The target is muconolactone Delta-isomerase from Ornithinimicrobium. Its site consists mainly of one face of a helix and the loops beside it, and the binder is an antibody Fv.

Target sequence: MLYMVRMQVNLPPDLDPDLRERLVAAEKEYSQGLQREGKIAGIWRVSGQFANYCLFDVADHEELHACVSGLPMFGWISTQVEALSRHPNAIG

Starting Fv: VH: EVTLKESGPALVKPTQTLTLTCTFSGFPLNKLAEDIGWIRQPPGKALEWLANIFSDDKKDYNPSLKNRLTISKDTSKNQVVLTMTNMDPVDTATYYCARIFFYYVDVWGQGTMVTVSS VL: DIQMTQSPSSLSASVGDRVTITCLASEDIYKFLAWYQQKPGKAPKLLIYAAAKLQSGVPSRFSGSGSGTDYTLTISSLQPEDFATYYCQQYYKSSTTFGGGTKVEIK

Folding the sequences together gives this model.
């Protein structure tokens, strides 16, 4: 099942630079892990914002929640979720 | 699995320098895995953070104890060493080695009791 | 330094009770808060990080909530193994600080 998730990152502007760096590195490692497992099919920067669109390919909404809530930055992310159906014009 | 073991003297006289060693293993091969800290707990009292050493050799110290503390890493022995100068009876506590992740502790050592008395 | 005030300092409860422990920070810590459980003679154990995120292997009866300066640990149905002392910790600053602890005792 496909879900498009928009994630807005809301870290404090005065966050300790070393803590910020560690959090960013952990987020990267976690999200790349999901990509290698095939659970993230695509990830894109919203140009000009600390935000992304992340396309999840998971079994159901319970697995989606587990993946999203597992993000190191989850406590500082605002999310919008759209469930997607297969489009009849898709090739393949 | 991450493991941490503290070693050092159980008894120290006032004014002496305490040296504690943390031997660690089971860490993944990334920078965040080798972040080690020290926390102490006086008998029946709250936890107090002492120092951290990170995989890039950056060090942080509790500001109230900064002039008494030194933390270092011996990578050849998988050890972190904490030195605390001018020990006093109020420094009597259980001293914990800890794995640090985002400045919180995800794995604690068993702790070692250090008594400071004449 | 950011001061962490925990309340209550102790409480008595029965198995099956819902238990709530609070932690107040002297300034906004932006959910950079952890909760620990400590049994007598043992090292602390991490329960919750990022204010509400459950550590692996921790039972789902434990939950965390809060934002800004006000944070709460909740045990939805107290079990015999949950009688312990609980500590909060702010890790928003590198000079991290702990709360004074809350002892949960058998009623």

Binder residues are marked HC (heavy chain) or LC (light chain) and numbered sequentially along each chain; unmarked residues belong to the target. Every structure and binding outcome here is computed, and none is measured. Each round makes a substitution in the parent sequence, the best design so far.

Problem: LC K53, in CDR-L2, lies against G70 and hydrogen-bonds to the backbone of S69, G70 and L71. What does LC K53→T do?

Solution: Predicted affinity is about the same, and the parent sequence stays. Threonine makes no lasting contact, so the lysine's hydrogen bonds seem to bring little net benefit.

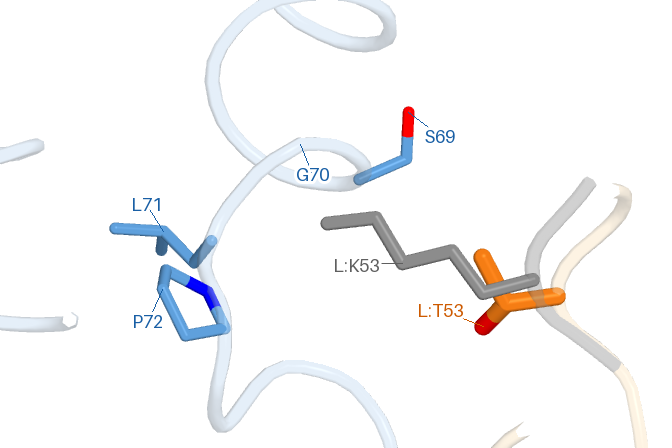
LC K53→T beside S69, G70, L71 and P72, with the old side chain gray, the new one orange and target residues blue. Each close-up shows one of several predicted models, with close polar atoms joined by dashes; the discussion ignores those that don't recur across predictions.

Problem: LC K31, in CDR-L1, grazes G75 and W76. How does LC K31→S fare?

Solution: There is no clear predicted change, so lysine stays. Serine just brushes W76, suggesting a peripheral position.

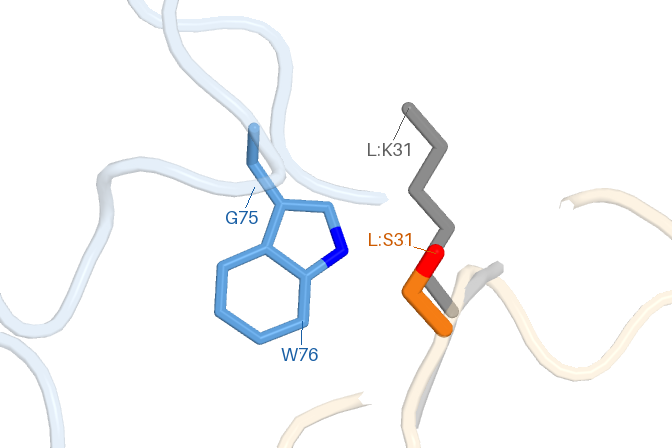
LC K31→S near G75 and W76.

Problem: LC K53 still bonds to the backbone from S69 to L71. What follows from LC K53→Q?

Solution: Predicted affinity increases, and this becomes the parent sequence. Glutamine gives up those bonds and rests against F74. That contact, which threonine lacks, may contribute.

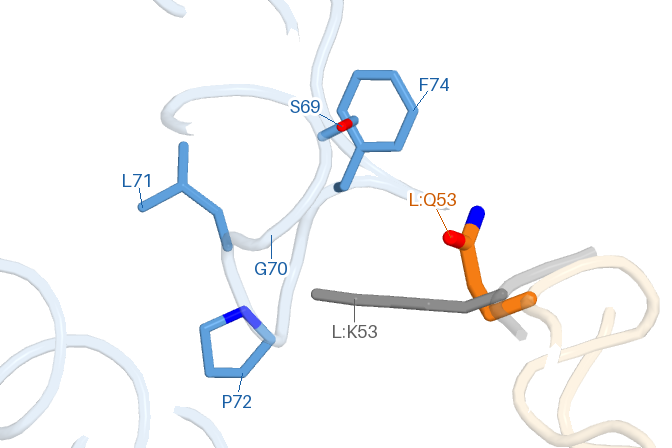
LC K53→Q with S69, G70, L71, P72 and F74.

Problem: LC A50, in CDR-L2, sits against W76. What is the effect of LC A50→M?

Solution: The predicted loss is large, and alanine stays. The Fv can no longer be placed reliably on the target, probably because methionine needs more room than W76 leaves.

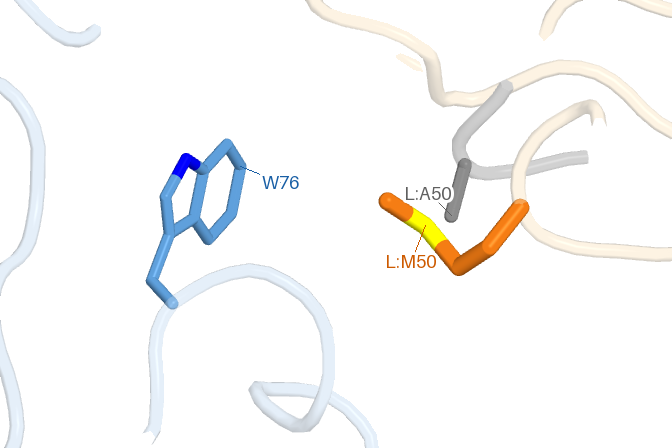
LC A50→M next to W76.

Problem: LC Y92, in CDR-L3, touches P12 and L15 and hydrogen-bonds to D14. How does LC Y92→H compare?

Solution: It is predicted to bind far worse and is dropped. No dependable arrangement of the complex emerges. The smaller, more polar ring may cover this nonpolar patch poorly.

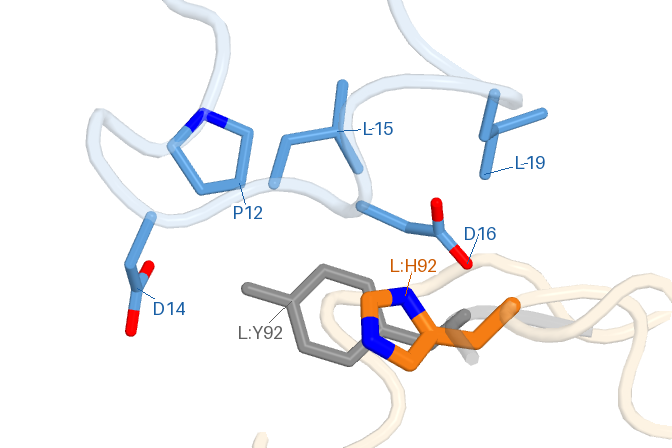
LC Y92→H among P12, D14, L15, D16 and L19.

Problem: LC Y91, also in CDR-L3, only skims L19. What happens with LC Y91→E?

Solution: Predicted affinity decreases sharply, so tyrosine remains. The binding geometry becomes uncertain, which so faint a contact does not explain. Perhaps the ring supports neighboring loops in a spot unsuited to charge.

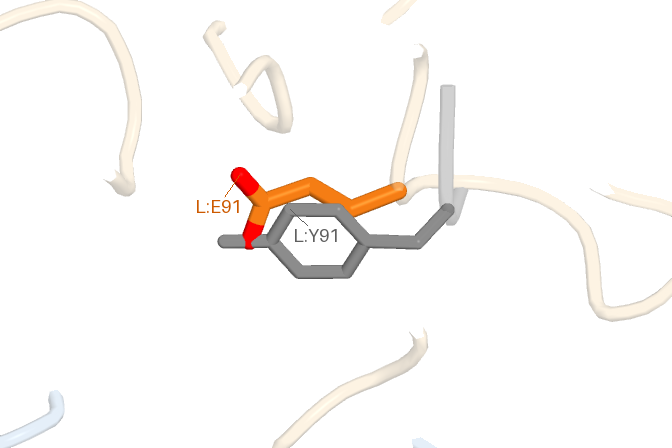
LC Y91→E, with no target residue near enough to draw.

Problem: LC Y92 meets P12, D14 and L15. What does LC Y92→W bring?

Solution: Predicted binding is roughly level, and the parent sequence is kept. Tryptophan lies against L15, L19 and W76 in a shifted interface. LC Y30 loses its backbone hydrogen bond to W76, and LC F32 leaves P12 and L15, while HC L32 reaches E29 and HC K31 meets the like-charged R36. Taken with histidine, this suggests the position needs a large aromatic ring.

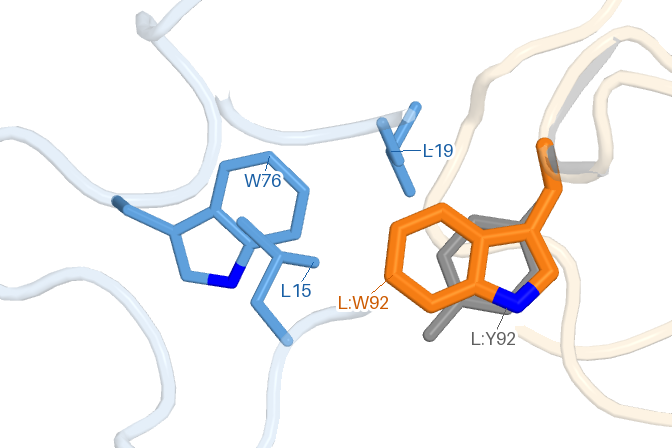
LC Y92→W with L15, L19 and W76, the old binder overlaid on the new pose.

Problem: HC K58, in CDR-H2, lies along D18 and forms a salt bridge with it, close to the positive R22. How does HC K58→V turn out?

Solution: This round gives a large predicted loss, and lysine stays. The model finds no convincing placement. Short, neutral valine cannot pair with D18, and that pairing probably outweighs any repulsion from R22.

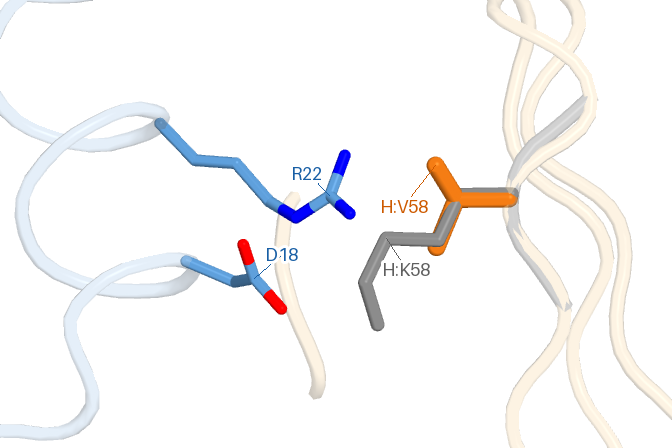
HC K58→V with D18 and R22, the variant overlaid on the earlier pose.

Problem: LC Y91 has just its glancing contact with L19. What comes of LC Y91→R?

Solution: The variant is predicted to bind worse and is set aside. Arginine also skims L19, but HC Y103 moves from L19 to W76, HC L32 reaches A25, and HC D56 pairs with R22. Since both charges fare worse than tyrosine, the ring plausibly helps organize the binding loops.

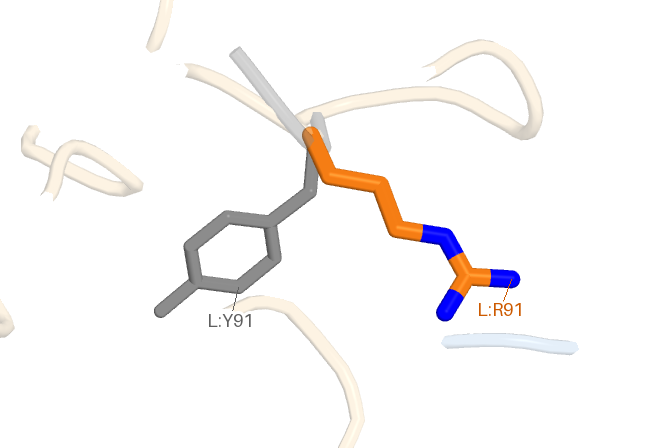
LC Y91→R, with no target residue within drawing range.

Problem: HC D60, in CDR-H2, has no consistent contact with the target. What does HC D60→H do?

Solution: A large predicted gain makes this the parent sequence. Histidine touches D18 and hydrogen-bonds to it, and HC L32 picks up E21. The likely benefit is that a partner for D18 replaces a negative charge near it.

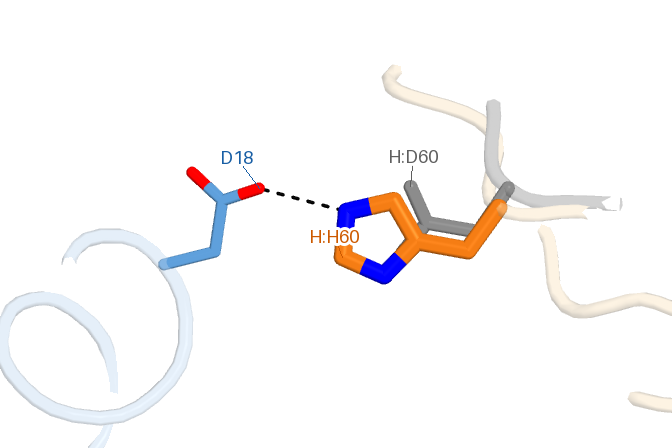
HC D60→H beside D18.

Problem: LC Q53 rests against F74. How does LC Q53→S compare?

Solution: Predicted affinity holds about steady, and glutamine is retained. Serine keeps no stable contact, and HC D56 comes near the like-charged E21. The F74 contact thus looks dispensable here and does not fully explain glutamine's earlier advantage.

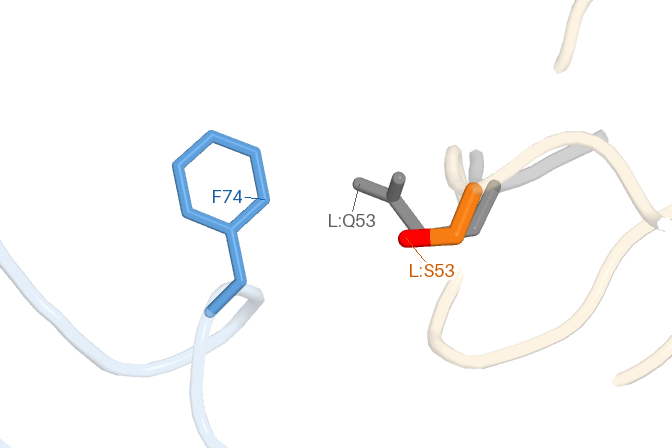
LC Q53→S near F74.

Problem: LC F32, in CDR-L1, nestles among P12, L15, L19, L23 and W76. What follows from LC F32→I?

Solution: The Fv is predicted to bind much worse, so phenylalanine stays. The complex has no trustworthy modelled structure. Hydrophobicity alone seems insufficient, as branched isoleucine lacks the ring's reach and flat face.

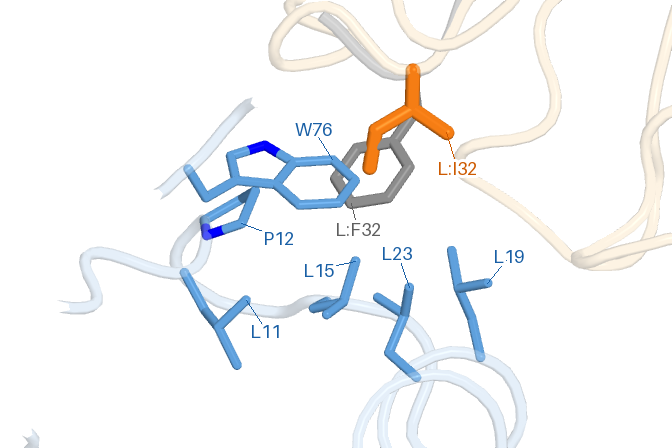
LC F32→I among L11, P12, L15, L19, L23 and W76.

Problem: HC F102, in CDR-H3, presses on the helix at L19, R22, L23 and A26. What is the effect of HC F102→L?

Solution: The variant is predicted to bind better and becomes the parent sequence. Leucine keeps the same partners, HC Y103 gains a hydrogen bond to the L19 backbone, and the R22 salt bridge passes from HC D35 to HC D56. A smaller side chain may let the loops settle more comfortably on the helix.

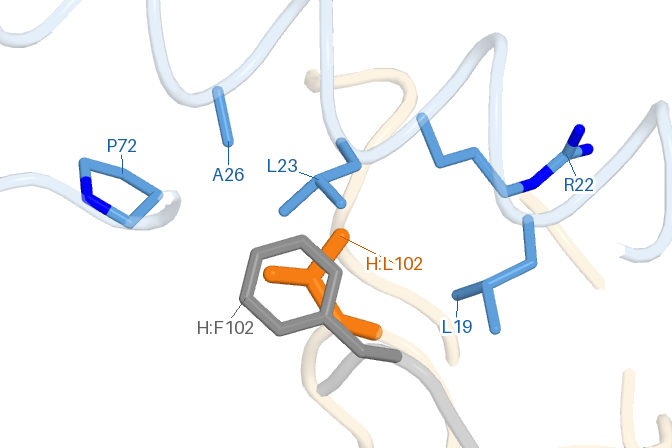
HC F102→L with L19, R22, L23, A26 and P72.

Problem: HC K31, in CDR-H1, lies against E29 and forms a salt bridge with it. How does HC K31→Y fare?

Solution: Predicted binding is essentially unchanged, and lysine is kept. Tyrosine touches E29 without the charge pair, and HC L102 loses contact with L19. This salt bridge appears replaceable.

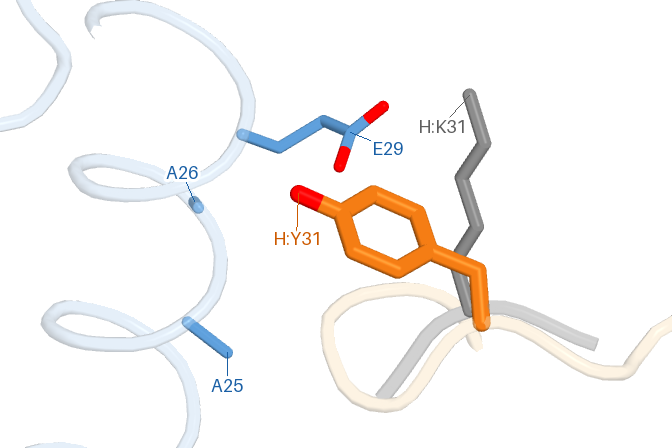
HC K31→Y beside A25, A26 and E29.

Problem: LC F32 contacts P12, L15, L19, L23 and W76. What happens with LC F32→D?

Solution: Predicted affinity decreases greatly, and the substitution is dropped. Aspartate retains only W76, which LC A50 no longer touches. LC K93 gains a salt bridge and a backbone hydrogen bond with D14, but these apparently cannot offset trading a ring for a charge in a nonpolar patch.

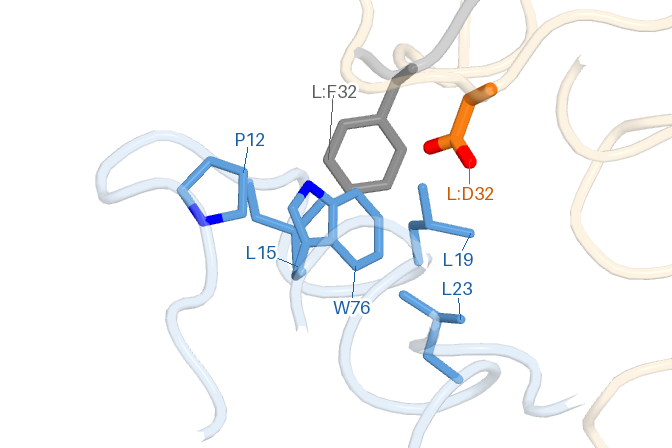
LC F32→D among P12, L15, L19, L23 and W76.

The best design overall carries LC K53→Q + HC D60→H + HC F102→L, a large predicted gain over the start, with a confidently modelled interface.

Final Fv: VH: EVTLKESGPALVKPTQTLTLTCTFSGFPLNKLAEDIGWIRQPPGKALEWLANIFSDDKKHYNPSLKNRLTISKDTSKNQVVLTMTNMDPVDTATYYCARIFLYYVDVWGQGTMVTVSS VL: DIQMTQSPSSLSASVGDRVTITCLASEDIYKFLAWYQQKPGKAPKLLIYAAAQLQSGVPSRFSGSGSGTDYTLTISSLQPEDFATYYCQQYYKSSTTFGGGTKVEIK

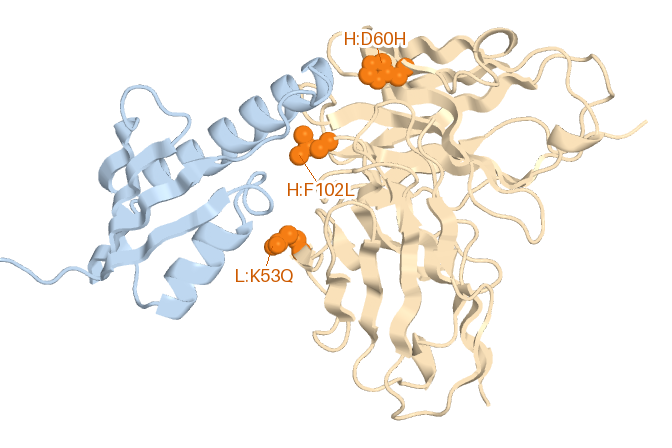
The whole final complex, with the target pale blue, the binder pale orange and the side chains of LC Q53, HC H60 and HC L102 as orange spheres.

For this target, the predictions favor well-fitted nonpolar side chains over P12, L15, L19, L23 and W76: phenylalanine at LC 32, a large aromatic at LC 92, a small residue at LC 50, and leucine over phenylalanine at HC 102. They also favor giving D18 a positive partner at HC 58 and a hydrogen-bonding histidine at HC 60. Tyrosine is preferred at LC 91 despite its slight contact. Glutamine is preferred to lysine at LC 53, though serine does about as well, and LC 31 and HC 31 tolerate the substitutions tried. The predictions argue against bulk at LC 50, charge at LC 32 or LC 91, shrinking the rings at LC 32 or LC 92, and giving up the salt bridge to D18.